Biochemist: The target is the bacterial ribosomal silencing factor RsfS: MQSTELKDFVLDKIDDLKAKNVVVLDVKQQSSITETMIICTGTSKTHVRAIGEHVVVEAKKAGEQPLGVEGRDSSEWVLVDLGDVILHIMQEQTREYYQLEKLWSEHNA

The starting design is a nanobody: QVQLVESGGGLVQPGGSLRLSCVDSRSISIALEVNWYRQAPGKERELVAALDSRGDTNYADSVKGRFTISRDNAKNTVYLQMRDLKPEDTAVYYCNLVYGPEKRRAPWGQGTQVTVSS

Computed backbone of the complex, before any changes:
Amino acid sequence: MQSTELKDFVLDKIDDLKAKNVVVLDVKQQSSITETMIICTGTSKTHVRAIGEHVVVEAKKAGEQPLGVEGRDSSEWVLVDLGDVILHIMQEQTREYYQLEKLWSEHNA
Amino acid sequence: QVQLVESGGGLVQPGGSLRLSCVDSRSISIALEVNWYRQAPGKERELVAALDSRGDTNYADSVKGRFTISRDNAKNTVYLQMRDLKPEDTAVYYCNLVYGPEKRRAPWGQGTQVTVSS
């Protein structure tokens, strides 16, 4: 799956489960491996875990085996590494604390 | 896998300056904290400088005002700018990351030797 197609695929899958506050960052300048970072919010630990599992299952069905998945146990922040796309699914409090999009987006302007 | 490569060390006279670099060869993980440690012969590794994801810094008292930690996310590089170097700063310097939701610590690299002598 091409990078742009993979981005759209992930956006569709997180939308399936109504992920909130979706942000898409172009990180091609900051990373030699990843082109897109997607950050979204789940409303509970159960919701965060469900979004992550849905993306992983659907990616595998589409032939896009995830390179890594982190944070499933706590489900405050789940990371799904699909190579060209990295997905972050976070509870609101955790997302506000780490401010990931600020770290990466400040250098794109 | 995160692999750290330190560089920029060398032999320098007291009062001199060096800038250490650390490259994160697999920079996809979100670093929660980036650190510099040092280890002198016969001593335990000690924290020298830390920079968290919010931009807050922390320094060992022995280096405060002389060392500056920074990062350049576009180059996946962490820096330690060292000024007014003293013989007691002689050590192997290591960078380190705490990253990702599981707060994993990167494996230690080889480090870079800093030697301060007249």
């Amino acid at each position: 799956m091409q990078s742009t197609e993979l981005k759209d695929f992930v956006l569709d899958k997180i939308d399936d489960l109504k992920a909130k506050n979706v942000v898409v960052l172009d990180v091609k300048q900051q990373s030699s491996i990843t082109e897109t970072m997607i950050i979204c919010t789940g409303t509970s630990k159960t919701h965060v875990r469900a979004i992550g599992e849905h993306v992983v299952v659907e990616a595998k069905k589409a032939g896009e085996q995830p390179l890594g998945v982190e944070g499933r146990d706590s489900s405050e922040w789940v990371l799904v590494d699909l190579g060209d796309v990295i997905l972050h699914i976070m509870q609101e409090q955790t997302r506000e604390y780490y401010q990931l999009e600020k770290l990466w987006s400040e250098h794109n302007a | 896998q995160v692999q750290l490569v330190e560089s920029g060390g060398g032999l320098v006279q007291p009062g001199g300056s060096l800038r250490l670099s650390c490259v994160d060869s697999r920079s996809i993980s979100i670093a929660l904290e980036v650190n510099w440690y040092r280890q002198a012969p016969g001593k335990e590794r000690e924290l020298v400088a830390a920079l968290d994801s919010r931009g807050d810094t922390n320094y060992a008292d022995s280096v405060k005002g002389r060392f500056t930690i920074s990062r350049d996310n576009a180059k996946n590089t962490v820096y330690l700018q060292m000024r007014d170097l003293k013989p007691e700063d002689t050590a192997v310097y290591y960078c380190n990351l705490v990253y990702g939701p599981e707060k994993r610590r990167a494996p230690w690299g080889q480090g870079t030797q800093v030697t301060v002598s007249s």

How does it sit?

Structural biologist: All the structures and outcomes here are computed predictions, not measurements, and numbering runs sequentially along each chain. In CDR1, Ile28 rests on the target's Thr34, Ile30 on its Trp77, His88, Leu100 and Trp104, and Leu32 on its Trp77 and Tyr98. Arg54 in CDR2 hydrogen-bonds to the target backbone at Tyr97. From CDR3, Pro101, Glu102 and Arg104 gather around the target's Glu70, with Arg104 forming a salt bridge.

Biochemist: What does S29M do? Ser29 in CDR1 has no steady contact.

Structural biologist: It is predicted to strengthen binding, and this mutant becomes the current lead. Met29 has no steady partner either, so the contacts don't explain the gain.

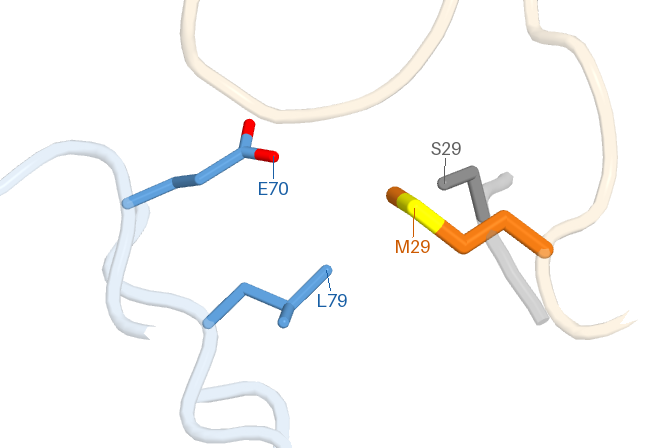
S29M with the target's Glu70 and Leu79; in close-ups, old side chains are gray, new ones orange and target residues blue. The close-ups each come from a single predicted structure, whose polar contacts are dashed; a bond that most other predictions lack is treated as absent in the text.

Biochemist: How about I28L, P101K and K103L? Ile28 now has no steady contact, Pro101 lies against the target's Glu70, Trp77 and Leu79, and Lys103 in CDR3 grazes its Tyr98.

Structural biologist: Together they are predicted to weaken binding greatly, leaving no reliable pose. Losing proline's compact ring from a partly hydrophobic patch is a plausible cause, but no mutation is isolated.

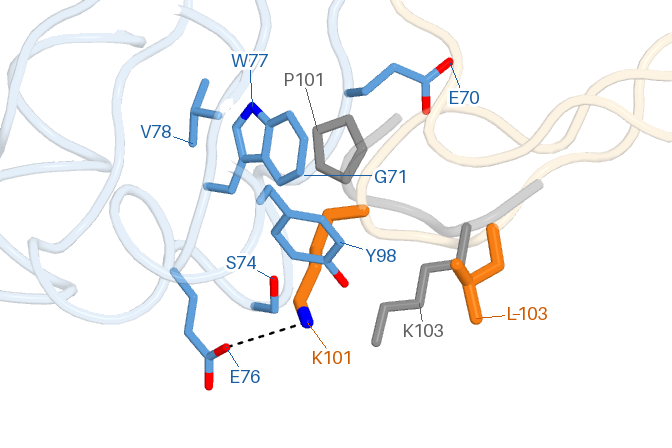
P101K and K103L with the target's Glu70, Trp77 and Tyr98.

Biochemist: And S27T, P101W and E102T? Ser27 in CDR1 brushes the target's Ser31. Pro101 sits as before, and Glu102 lies against the target's like-charged Glu70 while hydrogen-bonding to its Gly71 backbone.

Structural biologist: This set is predicted to be very harmful, and the placement becomes uncertain. Tryptophan may not fit where proline does, though the other mutations could contribute.

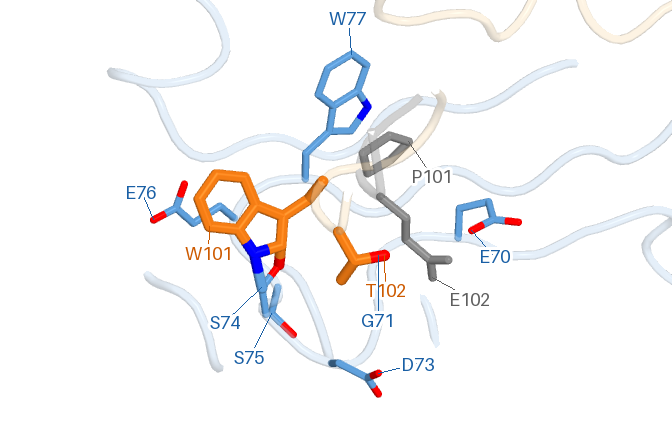
P101W and E102T with the target's Glu70, Gly71 and Trp77.

Biochemist: Gly100 in CDR3 only skims the target's Glu70 and Trp77. What happens with G100R?

Structural biologist: Binding is predicted to weaken, and no pose can be trusted. Arginine could in principle pair with that glutamate, but the loop may lack room for it.

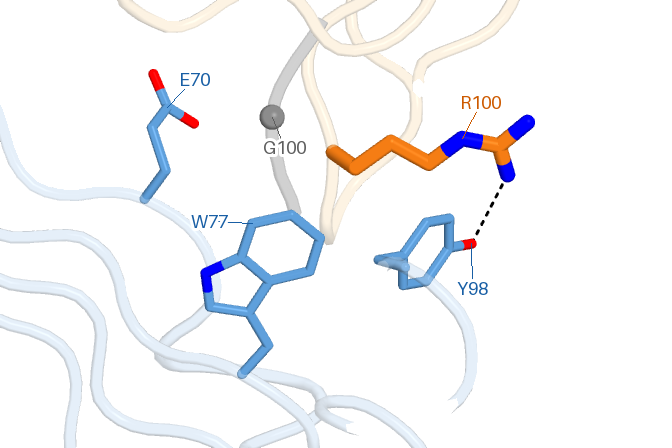
G100R with the target's Glu70, Trp77 and Tyr98.

Biochemist: What about S27N, at the serine that brushes the target's Ser31?

Structural biologist: It is predicted to be harmless, with no gain, so it is not kept. Asn27 sits more closely against Ser31, and the binder's Met29 reaches the target's Thr34, but these additions apparently count for little.

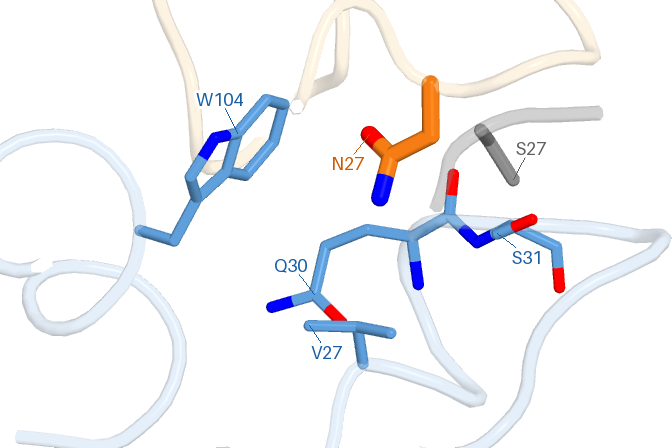
S27N, with the old binder overlaid on the new pose, beside the target's Val27, Gln30, Ser31 and Trp104.

Biochemist: And G100L, at the glycine near the target's Glu70 and Trp77?

Structural biologist: Leucine is predicted to be harmful, with no dependable pose. Since charged and hydrophobic replacements both lose, the likely issue is size, or a backbone shape that glycine adopts more easily.

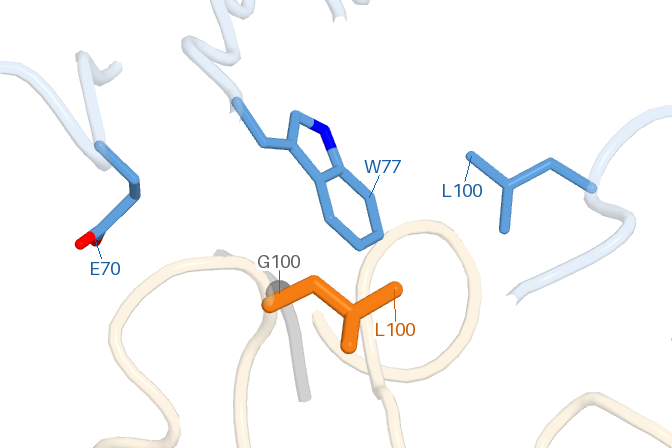
G100L with the target's Glu70, Trp77 and Leu100.

Biochemist: Lys103 just reaches the target's Tyr98. How does K103M fare?

Structural biologist: It is predicted to weaken binding. Met103 finds no steady partner, although the binder's Ile30 gains contact with the target's Met37 and Leu100. Lysine's charge may help near this acidic surface, but the contacts don't establish that.

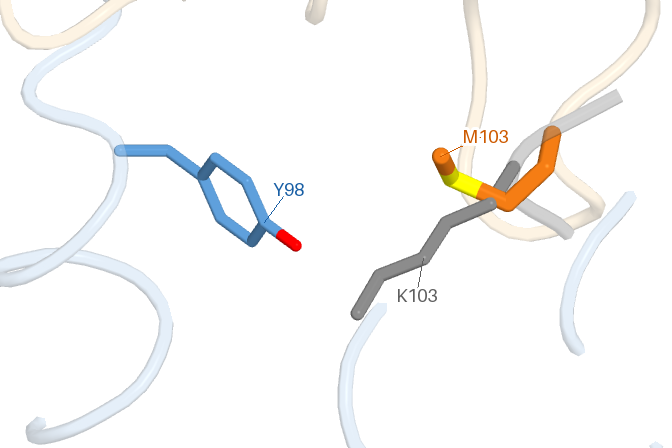
K103M with the target's Tyr98.

Biochemist: Suppose G100A and K103R come together, at those two lightly touching positions?

Structural biologist: The pair is predicted to be harmful, and the pose is unresolved. Arginine preserves the charge, so even alanine's methyl may be too much at position 100, though the effects can't be separated.

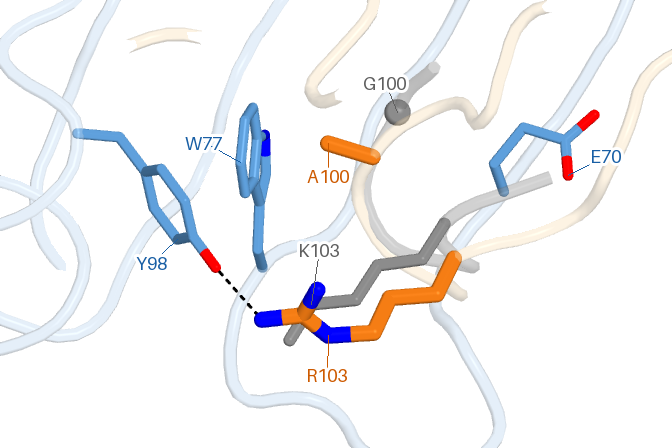
G100A and K103R with the target's Glu70, Trp77 and Tyr98.

Biochemist: In CDR1, what about R26I, I30Y and L32P? In the current lead, Arg26 grazes the target's Ile33, Ile30 only skims its Trp104, and Leu32 rests on its Trp77 and Tyr98.

Structural biologist: They are predicted to weaken binding severely, with no credible pose. Proline could distort the loop and sacrifice the packing against two aromatic rings, but the lost charge or added bulk might also matter.

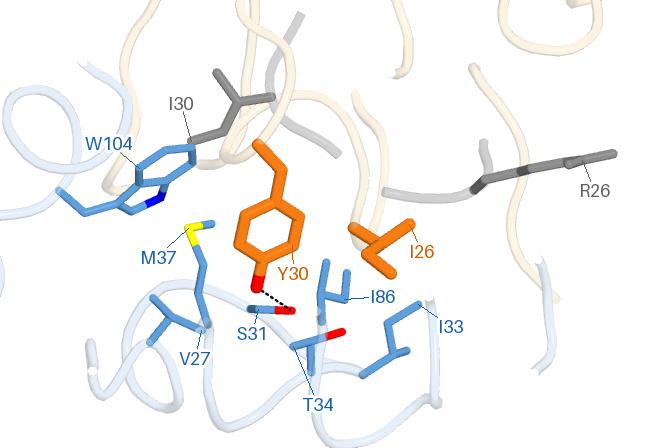
I30Y and R26I with the target's Ile33, Thr34, Ile86 and Trp104.

Biochemist: And I30W with G100M? Ile30 is at the edge of the target's Trp104, and Gly100 at the edge of its Glu70 and Trp77.

Structural biologist: This mutant is predicted to weaken binding, and its placement is unclear. That fits the other Gly100 replacements, so it says little about tryptophan itself.

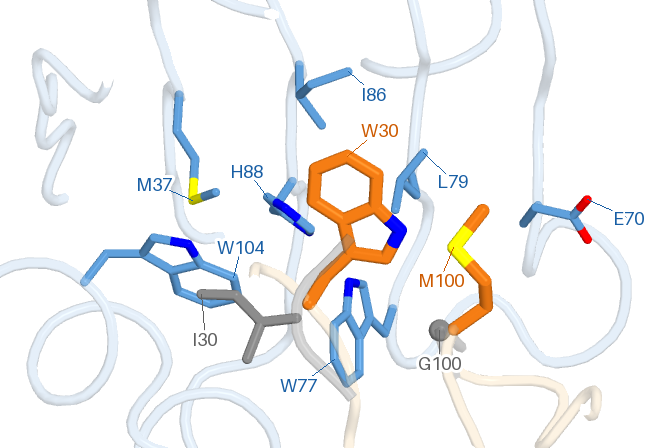
I30W and G100M with the target's Met37, Glu70, Trp77 and Trp104.

Biochemist: What of M29R with E102N? Met29 lacks a steady partner, while Glu102 meets the target's Glu70 and Gly71.

Structural biologist: The combination is predicted to be harmful. Arg29 lies against the target's Trp104 and makes a backbone hydrogen bond with it, but Asn102 barely reaches Glu70 and Gly71. The lost hydrogen bond to Gly71 may outweigh any relief of charge repulsion, or losing methionine may be costly.

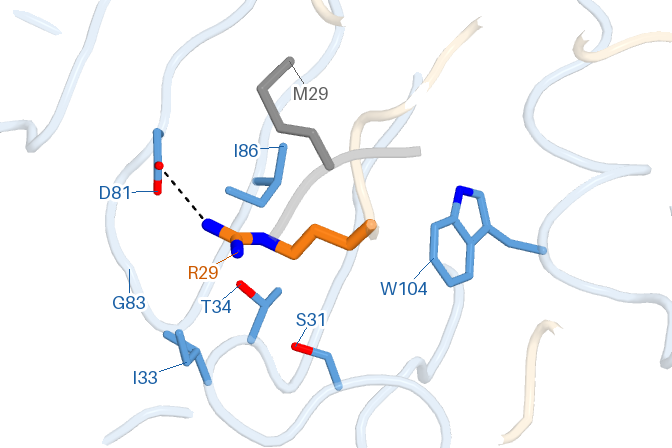
M29R with the target's Ile33, Asp81, Ile86 and Trp104.

Biochemist: How about I28L with L32I? Ile28 has no steady contact, and Leu32 lies on the target's Trp77 and Tyr98.

Structural biologist: These are predicted to strengthen binding greatly, and both enter the current lead. Leu28 brushes the target's Trp104, and Ile32 keeps both aromatic partners. The binder's Arg26 gains a hydrogen bond to the target's Thr34, and its Ile30 settles on the target's Ile86. Moving the side-chain branch points probably seats CDR1 better, though neither mutation can take the credit alone.

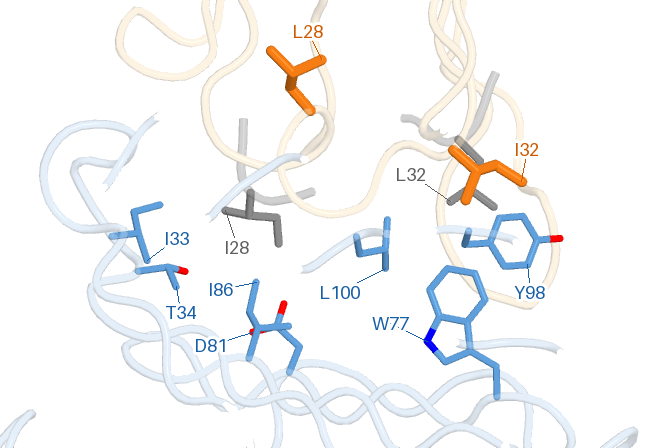
L32I and I28L with the target's Thr34, Trp77, Ile86 and Tyr98.

Biochemist: Ile30 now sits on the target's Leu79 and Ile86, while Ala106 in CDR3 has no steady contact. What do I30L and A106T do?

Structural biologist: They are predicted to leave binding about the same, so the current lead stands. Leu30 keeps Ile86 but not Leu79, and Thr106 has no steady partner, which may explain its tolerance.

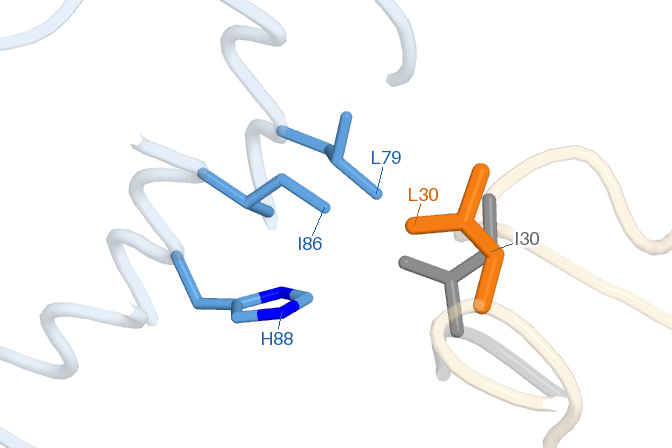
I30L with the target's Leu79, Ile86 and His88.

Biochemist: And I30L alone, against that same Leu79 and Ile86?

Structural biologist: It is predicted to be neutral and is set aside. Leu30 touches both, though the binder's Met29 loses contact with the target's Met37. This hydrophobic patch seems to accept either isomer.

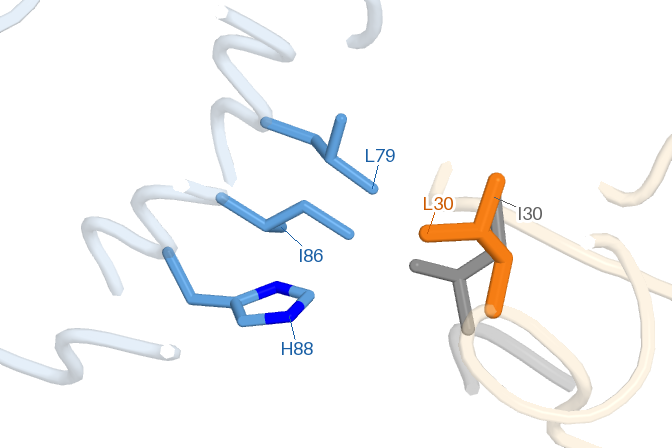
I30L with the target's Leu79, Ile86 and His88.

Biochemist: Arg26 now touches the target's Ile33 and Gly83, hydrogen-bonds to its Thr34 and forms a salt bridge with its Asp81. What does R26N do?

Structural biologist: Asparagine is predicted to weaken binding. It keeps Ile33 and hydrogen-bonds to the target's Ser31, but loses the other partners. A short, neutral amide probably cannot replace arginine's reach and charge.

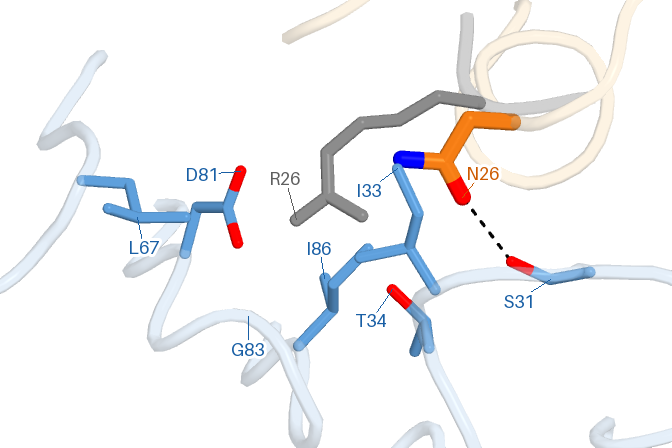
R26N with the target's Ser31, Ile33, Thr34 and Asp81.

Biochemist: What about I30L, Y99K and A106T together? Ile30 rests on the target's Leu79 and Ile86, while Tyr99 and Ala106 in CDR3 have no steady contacts.

Structural biologist: The trio is predicted to be helpful, and all three join the current lead. Leu30 touches Ile86, Thr106 stays free, and Lys99 just reaches the target's Glu70. The binder's Met29 gains the target's Gln30, while its Arg104 loses the salt bridge to Glu70. Because the other two mutations were neutral together, Y99K is the likely contributor, perhaps by adding positive charge near an acidic patch.

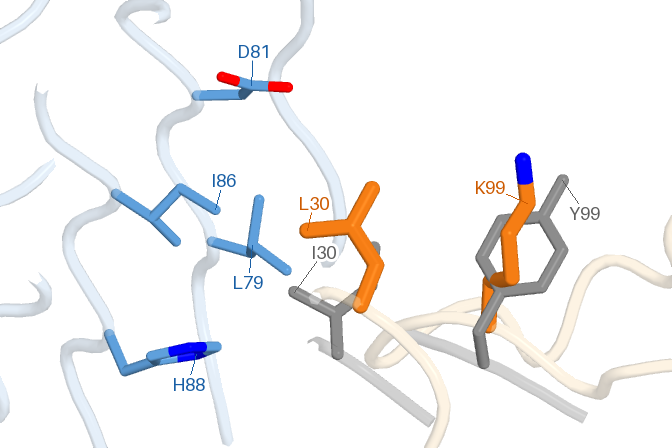
I30L and Y99K with the target's Leu79, Asp81, Ile86 and His88.

Biochemist: And P101T with E102K? Pro101 contacts the target's Glu70, Gly71, Trp77 and Leu79. Glu102 has hydrogen bonds with Glu70 and Gly71 involving the backbone, despite sharing Glu70's charge.

Structural biologist: Binding is predicted to weaken. Thr101 hydrogen-bonds to Glu70 and Gly71 and keeps much of the packing, and the binder's Lys103 hydrogen-bonds to the target's Tyr98. But Lys102 hardly touches Glu70, Arg26 loses its bonds to the target's Thr34 and Asp81, and Met29 loses the target's Gln30. The altered CDR3 may shift the whole binder at CDR1's expense.

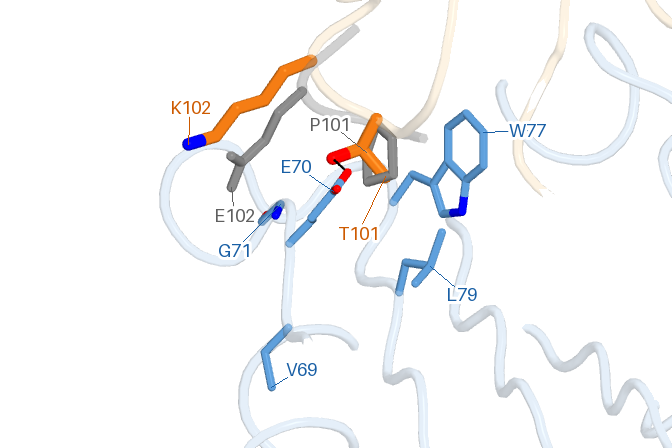
P101T and E102K with the target's Glu70, Gly71, Trp77 and Leu79.

Biochemist: How do L28F, I32S and S53T fare? Leu28 brushes the target's Trp104, Ile32 lies on its Trp77 and Tyr98, and Ser53 in CDR2 hydrogen-bonds to its Tyr98 backbone.

Structural biologist: They are predicted to be very harmful. Phe28 rests on Trp104, and Thr53 keeps the hydrogen bond while adding the target's Leu100 and Leu103, but Ser32 retains only Trp77. Putting a small polar residue against those aromatic rings is the likeliest cost, though it isn't isolated.

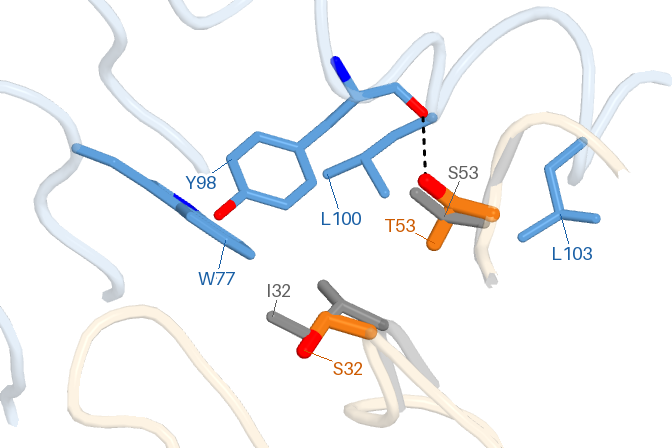
S53T and I32S with the target's Trp77, Tyr98, Leu100 and Leu103.

Biochemist: Which design comes out best overall?

Structural biologist: The one carrying I28L, S29M, I30L, L32I, Y99K and A106T. It has a confidently modelled interface and is predicted to bind far more strongly than the start: QVQLVESGGGLVQPGGSLRLSCVDSRSLMLAIEVNWYRQAPGKERELVAALDSRGDTNYADSVKGRFTISRDNAKNTVYLQMRDLKPEDTAVYYCNLVKGPEKRRTPWGQGTQVTVSS

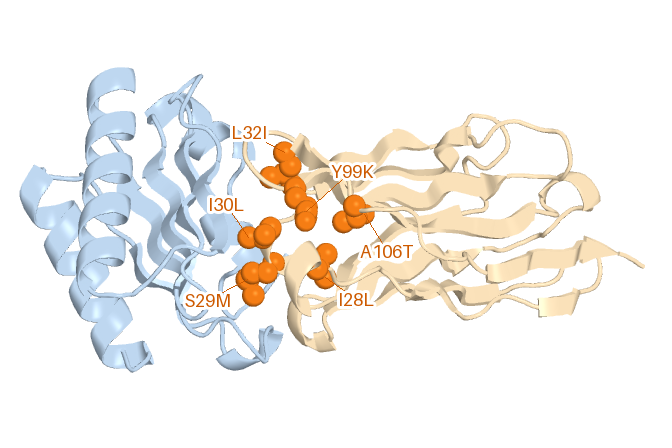
The final complex, with the target pale blue, the binder pale orange and side chains that differ from the start as orange spheres.

Biochemist: So what does this target want from a binder?

Structural biologist: The predictions favor a CDR1 with medium-sized hydrophobic side chains. Met29 ends up against the target's Val27, Gln30, Met37, Ile86 and Trp104, leucine or isoleucine at position 30 covers its Ile86, and Ile32, introduced alongside Leu28, meets its Trp77 and Tyr98. Arg26 supplies a long, positive side chain for the target's Thr34 and Asp81.

In CDR3, they favor keeping Gly100, Pro101 and Glu102 around the target's Glu70, Gly71 and Trp77, flanked by lysines at 99 and 103. Ser53 and Arg54 in CDR2 meet the target's Tyr98 and Tyr97, while the framework's Arg71, Asn73 and Asn76 add contacts with its Leu103, Trp104 and Gln30.

They disfavor replacing Gly100 or trading away the charge of Arg26 or Lys103. Less certainly, because those mutations came in groups, they argue against serine or proline at position 32 and against replacing Pro101 or Glu102, even when the latter's charge looks mismatched.